The binder covers a patch of a bacterial DUF302 domain-containing protein made of a helix face, the neighbouring strand and part of another helix. The surface mixes nonpolar and small polar side chains with several positive charges. All structures and binding outcomes here come from computation, not measurement.

Target: MEEYKGFSITTEIGADISKVTSALNTILLKNGFRVIKKTDLSKEIMKDISIKWLKYHIWDIIDAEITYKILSINKYGGTFTPIRILIYEKGDNTIISVIDPRLAARLIDNPTIIELAQEMGDRIKNALAEIENKFK

Starting binder: NPKGNFSVAELLALAEKLLKKHLDGETAKRYFSVIKKNKAQNAEEAADALFAEVDDADSNLQDFAVELLKADS

Structure prediction before any mutation:
Amino acid sequence: MEEYKGFSITTEIGADISKVTSALNTILLKNGFRVIKKTDLSKEIMKDISIKWLKYHIWDIIDAEITYKILSINKYGGTFTPIRILIYEKGDNTIISVIDPRLAARLIDNPTIIELAQEMGDRIKNALAEIENKFK
Amino acid sequence: NPKGNFSVAELLALAEKLLKKHLDGETAKRYFSVIKKNKAQNAEEAADALFAEVDDADSNLQDFAVELLKADS
Repeated sequence: MEEYKGFSITTEIGADISKVTSALNTILLKNGFRVIKKTDLSKEIMKDISIKWLKYHIWDIIDAEITYKILSINKYGGTFTPIRILIYEKGDNTIISVIDPRLAARLIDNPTIIELAQEMGDRIKNALAEIENKFK
Repeated sequence: NPKGNFSVAELLALAEKLLKKHLDGETAKRYFSVIKKNKAQNAEEAADALFAEVDDADSNLQDFAVELLKADS
């Protein structure tokens, strides 16, 4: 797992994107996250400007209880939850990259939001470690 | 089997029970067909197969996968 340059957690998986996305959805559920939106960005680009591009997915994930608590304290929490996960092909491999919610929570500077974002960040690191182990 | 790996037949029986409890007949038939086709031996393999083959727009998919994973834990 490669650490982010101050704001994201990134890993490269030695498997094709279709296998990685199926396993990632299962692993996210095991870590208490739900995928509430999947965007096929390469299809959106093809549709608008007729350019065939690499497979690039954006997933929005939540823990509904944590998300509700954060947004009840500060509605600007919507800038970092739902959490956005990037999943895209790199040669024969797959990149997973996700913003660290703990960084954005510190900018709001609320101790309850910081604690909730730390819990989400820890579970995201666990999910990424699980998918690394599955394909190693 | 609370400790993990089912036989294919045991997983299918569990999935059928959960599907009858939670889903309508057409959705249940589709999920069952996917699990059977892929010869899944545990809840994780079954969930992976479902996420690979069932339309992402299917709102029941994650709810069923959660129940299946819970039952196999």

The binder's third helix sets Glu44, Ala47, Asp48 and Phe51 against the target, and its fourth adds Gln62, Asp63, Val66 and Leu69. Between them, a loop presents Asp56. Each swap is made in the binder's current lead, initially this design.

## Trial 1: Glu44

What does aspartate in place of Glu44 do? Predicted binding stays about level, and the starting design remains the current lead. Both acids pack against the target's Lys30 and form a salt bridge with it, so the pairing seems to tolerate a shorter side chain.

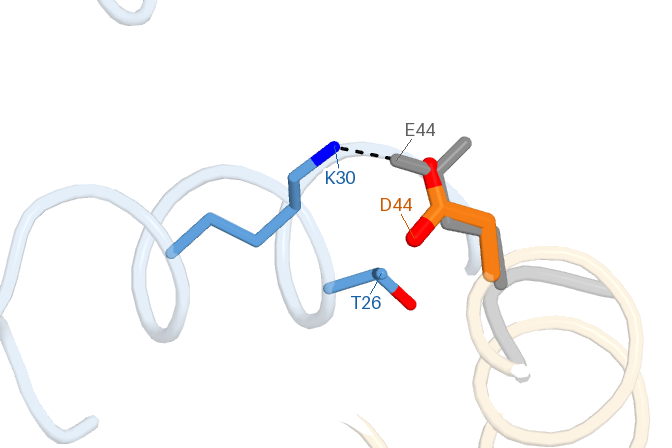
Aspartate in place of Glu44 near the target's Thr26 and Lys30, with old side chains gray, new ones orange and target residues blue. Throughout, dashed lines are the polar contacts of just the one model drawn; only those that persist from model to model count as bonds in the text.

## Trial 2: Glu44 and Phe51

How about glutamine in place of Glu44, with methionine in place of Phe51? The modelled interface deteriorates sharply, leaving no reliable placement for the binder. The swaps remove the charge facing the target's Lys30 and the ring covering its Ser22, Asn25, Thr26 and Leu29. Either loss could be responsible.

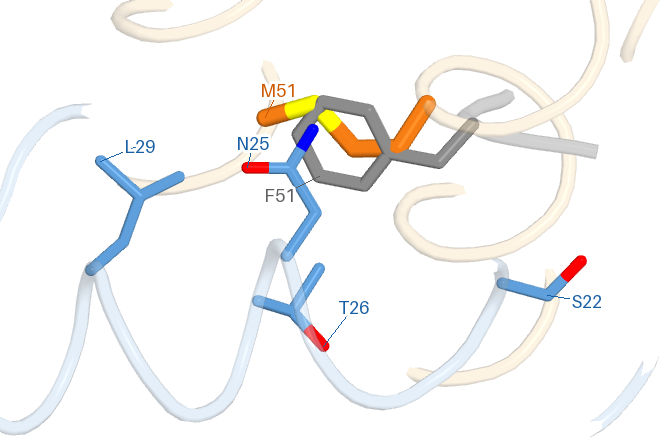
Methionine in place of Phe51, with the target's Ser22, Asn25, Thr26 and Leu29.

## Trial 3: Phe51 and Gln62

What follows from threonine in place of Phe51 and isoleucine in place of Gln62? Binding is predicted to weaken greatly, and the pose becomes uncertain. Threonine offers much less surface than the ring, while isoleucine's side chain cannot reproduce glutamine's hydrogen bond to the backbone of the target's Val35.

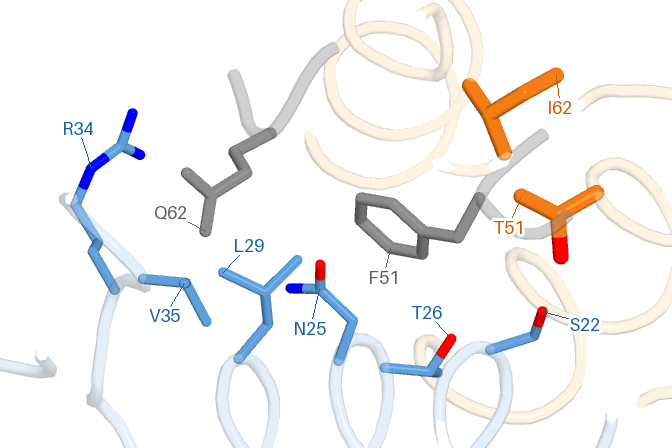
Threonine in place of Phe51 and isoleucine in place of Gln62, overlaid on the earlier pose near the target's Thr26, Leu29 and Val35.

## Trial 4: Asp48

How does glutamine in place of Asp48 fare? It is predicted to weaken binding. Aspartate hydrogen-bonds to the target's Thr26 and forms a salt bridge with Lys134. Glutamine only packs against Thr26 and Ala23, and holds Lys134 by a hydrogen bond, apparently a poorer arrangement. The binder's Phe51 also loses contact with Ser22.

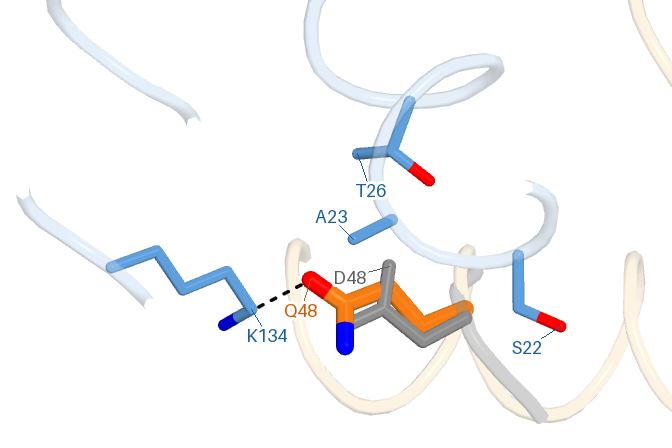
Glutamine in place of Asp48, beside the target's Ala23, Thr26 and Lys134.

## Trial 5: Gln62 and Val66

What comes of methionine in place of Gln62 and tyrosine in place of Val66? The modelled interface deteriorates. Methionine packs against the target's Leu29, Arg34 and Val35 but gives up the backbone hydrogen bond, a plausible cost. Tyrosine, despite its size, meets only Leu29, as valine does.

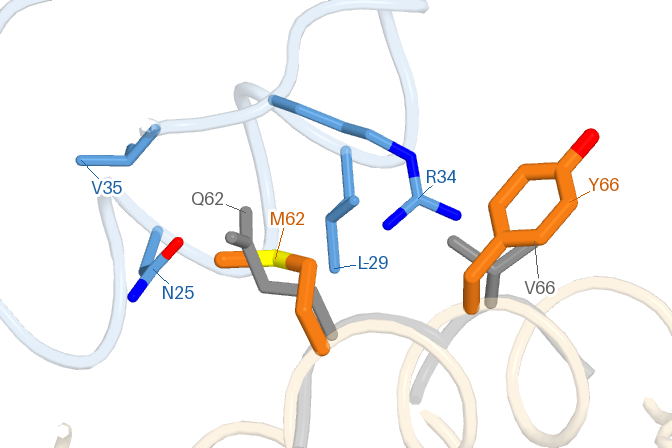
Methionine in place of Gln62 and tyrosine in place of Val66, near the target's Leu29, Arg34 and Val35.

## Trial 6: Val66

And phenylalanine in place of Val66? Predicted binding hardly moves, and the current lead stands. Valine rests on the target's Leu29, whereas the ring merely grazes Leu29 and Arg34, suggesting that little depends on tight packing here.

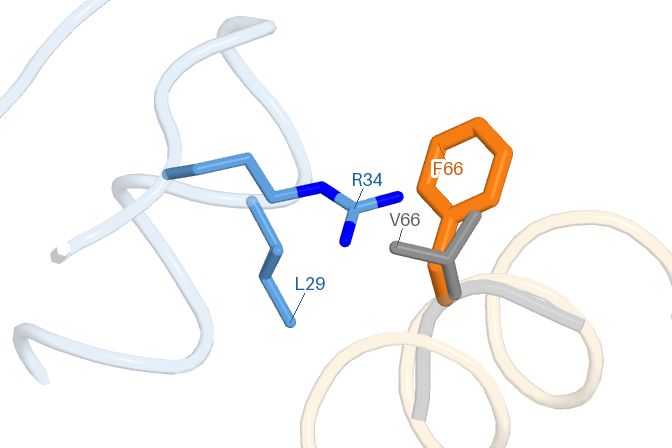
Phenylalanine in place of Val66, near the target's Leu29 and Arg34.

## Trial 7: Ser59 and Val66

What happens with aspartate in place of Ser59 and leucine in place of Val66? The modelled interface improves, and both swaps enter the current lead. Leucine packs against the target's Leu29 just as valine does, and neither residue at binder position 59 makes a lasting contact. The contacts leave the gain unexplained.

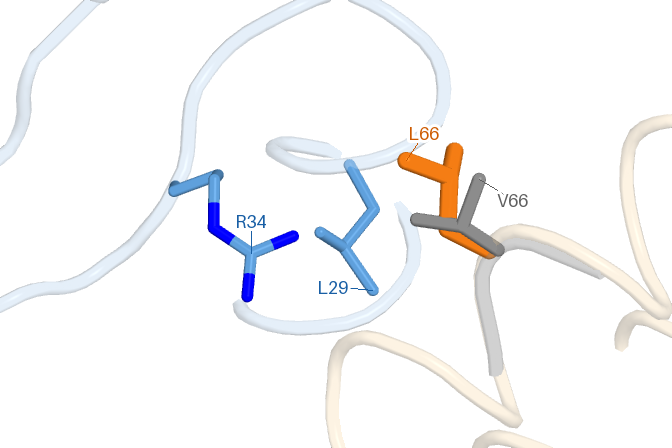
Leucine in place of Val66, near the target's Leu29 and Arg34.

## Trial 8: Asp48 and Leu69

What about arginine in place of Asp48, plus phenylalanine in place of Leu69? Predicted binding weakens drastically, and no dependable pose emerges. Arginine may repel the target's Lys134, and the ring may fit poorly where leucine lies against Thr26, Leu29 and Lys30.

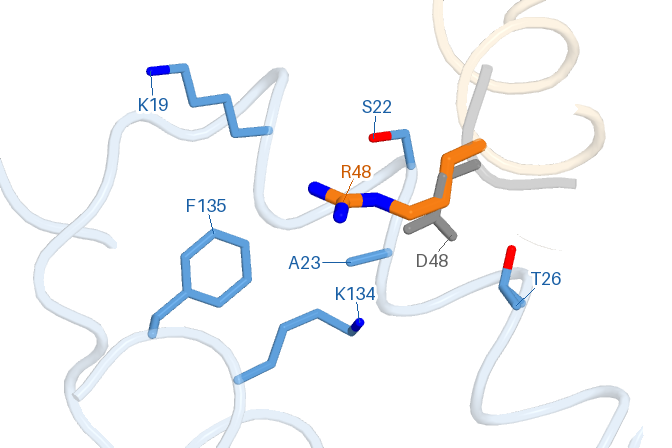
Arginine in place of Asp48, with the target's Ser22, Ala23, Thr26 and Lys134.

## Trial 9: Asp48

Where does methionine in place of Asp48 take the design? The modelled interface deteriorates. Methionine lies against the target's Ala23 and Lys134 without either of aspartate's polar bonds, and the binder's Phe51 loses Ser22 and Thr26. As with glutamine, extra packing seems not to compensate for the acid.

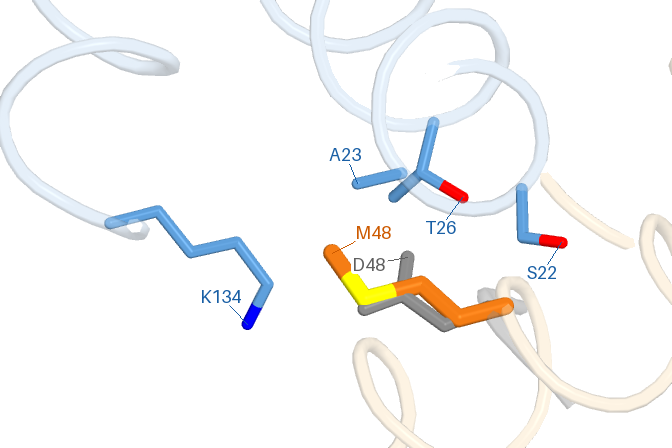
Methionine in place of Asp48, beside the target's Ala23, Thr26 and Lys134.

## Trial 10: Asp55

What does serine in place of Asp55 bring? It is predicted to strengthen binding and joins the current lead. Aspartate has no lasting contact, and serine only brushes the target's Lys38, but the loop's contacts shift. The binder's Asp56 gives up its packing and salt bridge with Lys38, while its Ala57 settles against the target's Val35, Ile36 and Lys37. This new packing along the strand probably accounts for the gain.

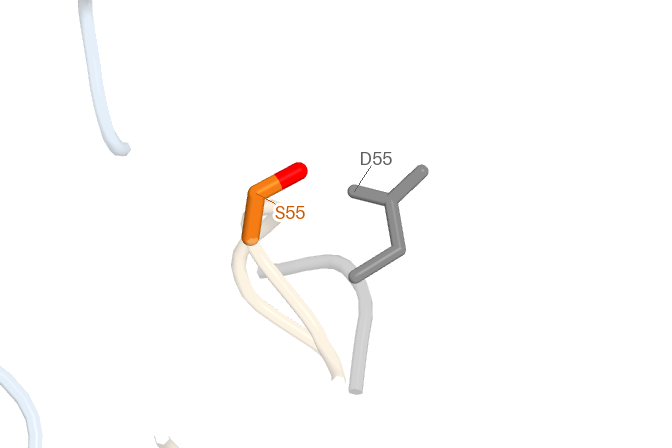
Serine in place of Asp55, with the old binder overlaid on the new pose and no target residue near enough to draw.

## Trial 11: Asp56

How does the design respond to alanine in place of Asp56? Binding is predicted to weaken severely, with the binder's position left in doubt. Aspartate now only skims the target's Lys38, so direct contacts do not explain this. It may help shape the loop.

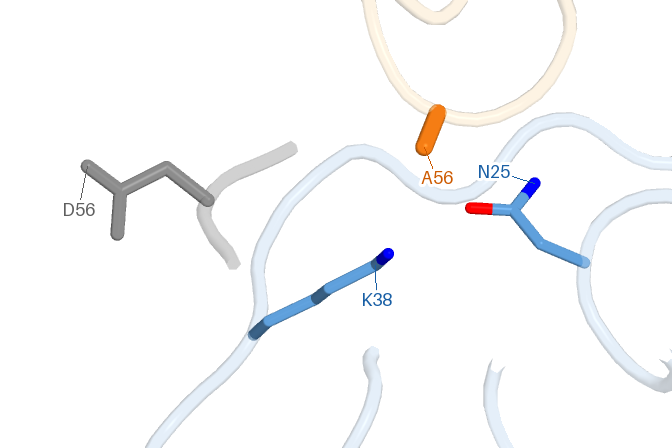
Alanine in place of Asp56, overlaid on the earlier pose near the target's Asn25 and Lys38.

## Trial 12: Asp48 and Leu69

What if tyrosine goes in place of both Asp48 and Leu69? The modelled interface deteriorates badly. Tyr48 packs against the target's Ala23, Thr26 and Lys134 but lacks aspartate's bonds, and Tyr69 keeps Lys30 while losing Thr26. The binder's Gln62 gains some packing, yet Phe51 parts from Thr26 and Leu29, suggesting that the added bulk disturbs the fit.

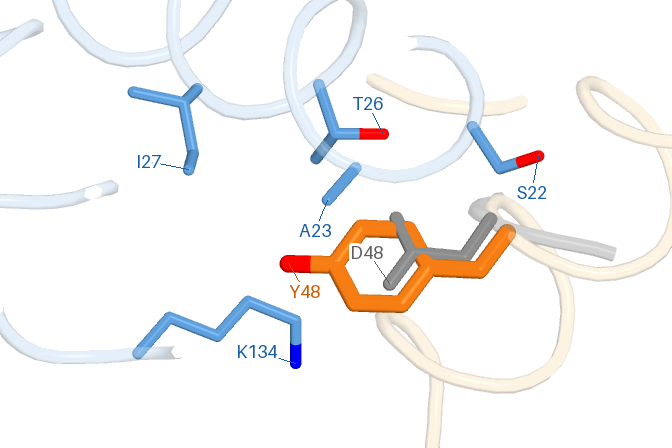
Tyrosine in place of Asp48, with the target's Ala23, Thr26 and Lys134.

## Trial 13: Phe6 and Gln41

What results from leucine in place of Phe6 and lysine in place of Gln41? Together they are predicted to strengthen binding, and the current lead takes both. Neither loop position touches the target consistently, before or after, so the contacts offer no explanation.

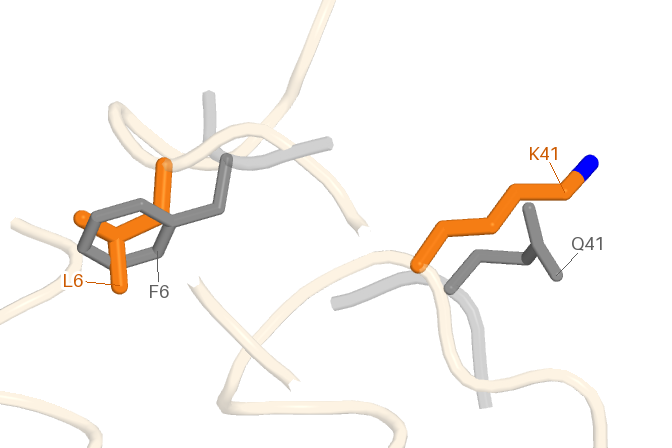
Leucine in place of Phe6 and lysine in place of Gln41, with no target residue close enough to show.

## Trial 14: Gln62

How does asparagine in place of Gln62 compare? Predicted binding weakens. In the current lead, glutamine hydrogen-bonds to the target's Asn25 and the Val35 backbone, and packs against Leu29, Arg34 and Val35. The shorter amide keeps only the backbone bond and Leu29, so reach seems to matter. The binder's Ala57 also loses Val35, and its Asp59 loses a salt bridge that the current lead makes with Arg34.

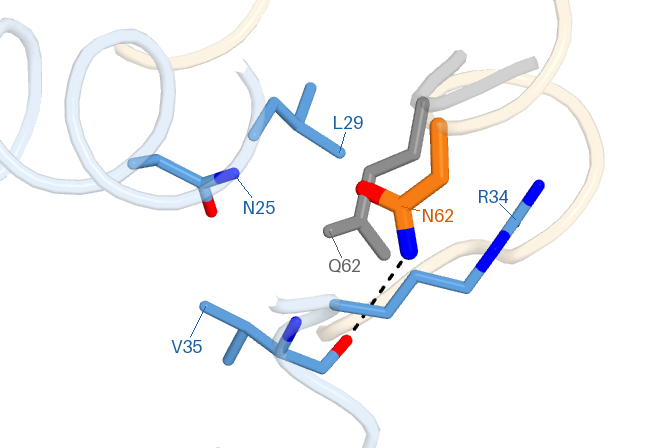
Asparagine in place of Gln62, among the target's Asn25, Leu29, Arg34 and Val35.

## Trial 15: Gln62

What does methionine in place of Gln62 do alone? The modelled interface deteriorates. Methionine preserves glutamine's packing but neither hydrogen bond, and the binder's Ala57 again leaves the target's Val35. The position appears to need both length and a polar tip.

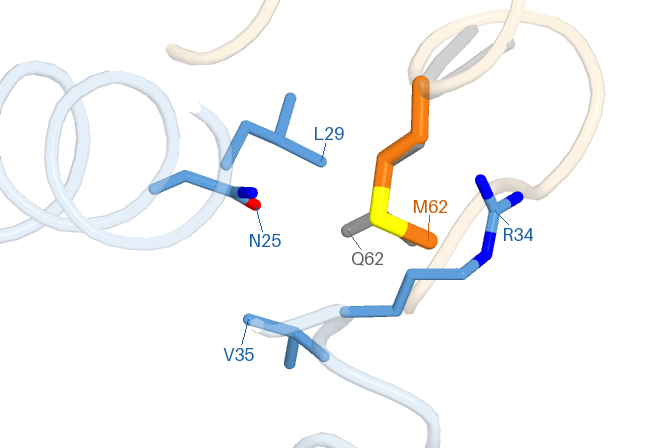
Methionine in place of Gln62, among the target's Asn25, Leu29, Arg34 and Val35.

## Trial 16: Asp48 and Ser55

What is the effect of histidine in place of Asp48 with tyrosine in place of Ser55? The pair is predicted to weaken binding substantially. Histidine trades aspartate's bonds for packing against the target's Ser22 and Ala23. Tyrosine packs against the target's Lys38, His57 and Trp59 and hydrogen-bonds to the last two, so new contacts alone are no guarantee of a gain.

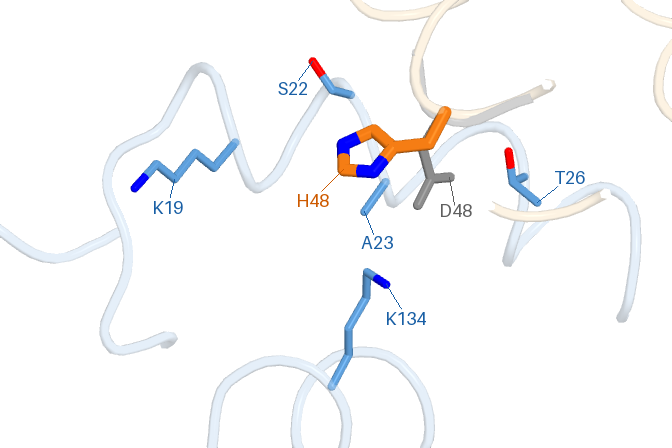
Histidine in place of Asp48, with the target's Ser22, Ala23, Thr26 and Lys134.

## Trial 17: Glu44

How does leucine in place of Glu44 turn out? Binding is predicted to weaken. Leucine packs against the target's Lys30 but forms no salt bridge. That bridge seems worth keeping, even though glutamate sits near the like charge of the target's Glu130.

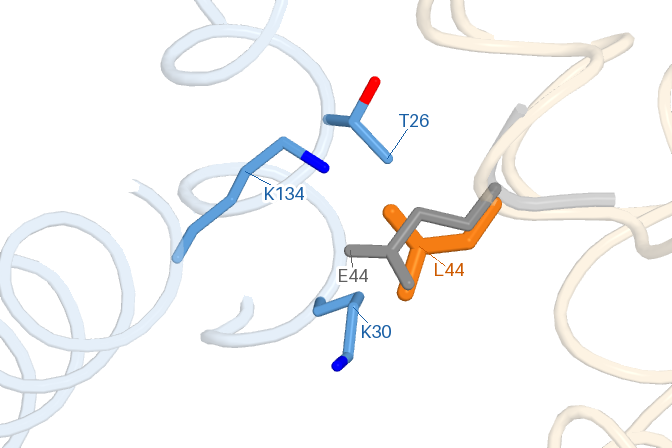
Leucine in place of Glu44, near the target's Thr26, Lys30 and Lys134.

## Trial 18: Glu44 and Leu69

What about glutamine in place of Glu44 and asparagine in place of Leu69? The modelled interface deteriorates steeply. The salt bridge and leucine's packing at the target's Lys30 and Thr26 give way to glancing contacts, and the binder's Ala47 loses Thr26. New packing by its Asp48 and Gln62 apparently cannot compensate.

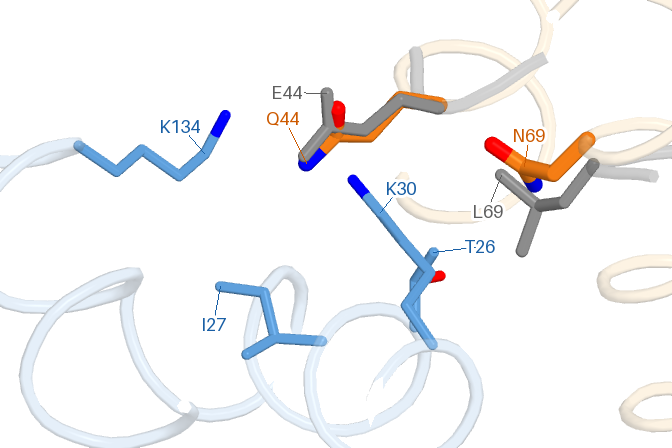
Glutamine in place of Glu44 and asparagine in place of Leu69, near the target's Thr26, Ile27, Lys30 and Lys134.

## Trial 19: Phe51 and Asp56

What do histidine in place of Phe51 and alanine in place of Asp56 produce? Predicted binding weakens. Histidine gains contact with the target's Ser22 and a hydrogen bond to Thr26 but loses Leu29, while alanine, like aspartate, just brushes Lys38. The alanine swap alone cost more in an earlier lead, so histidine's share is unclear.

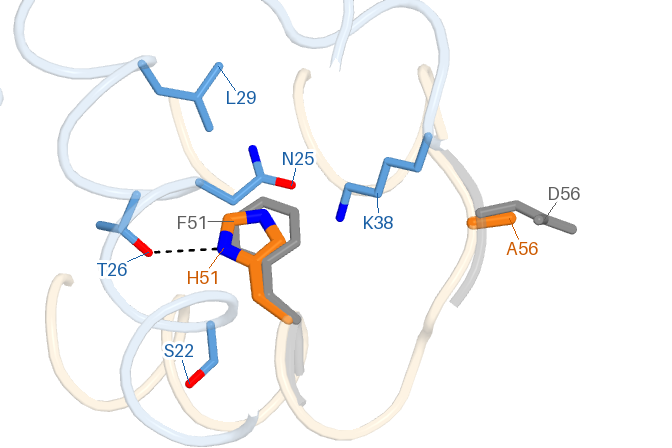
Histidine in place of Phe51 and alanine in place of Asp56, with the target's Ser22, Asn25, Thr26, Leu29 and Lys38.

## What the target wants

The best design comes from trial 13 and carries Leu6, Lys41, Ser55, Asp59 and Leu66. Its interface is confidently modelled, and its predicted binding is far stronger than the starting design's.

Final binder: NPKGNLSVAELLALAEKLLKKHLDGETAKRYFSVIKKNKAKNAEEAADALFAEVSDADDNLQDFALELLKADS

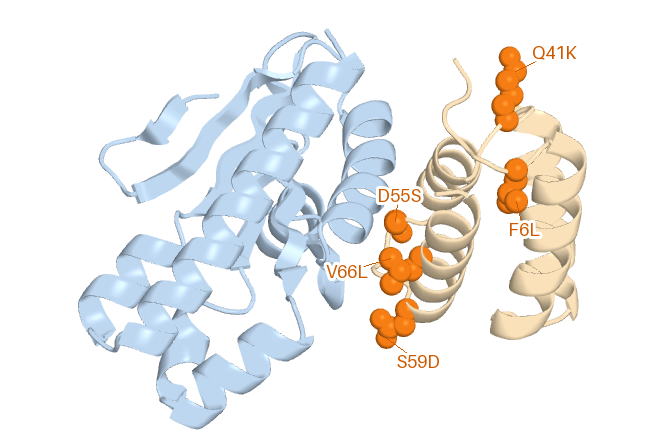
The final complex, with the target pale blue, the binder pale orange and side chains that differ from the start as orange spheres.

The predictions favor acids facing the target's positive charges: glutamate or aspartate at binder position 44 for Lys30, and Asp48 for Lys134 and Thr26. The binder's Asp59 and Asp63 pair with Arg34, though neither is tested alone.

Between those charges, the binder's Ala47, Phe51 and Leu69 provide nonpolar cover around the target's Thr26, with Phe51 reaching Leu29. Every variant replacing Phe51 or Leu69 falls behind, although always alongside another swap. Along the target's strand, the models favor a long, polar Gln62 and a loop with Ser55 and Asp56 that lays Ala57 against the surface. Binder position 66 appears more forgiving.

The predictions argue against removing the charge at binder positions 44 or 48, shortening Gln62 or making it nonpolar, and trading well-placed polar bonds for bulk.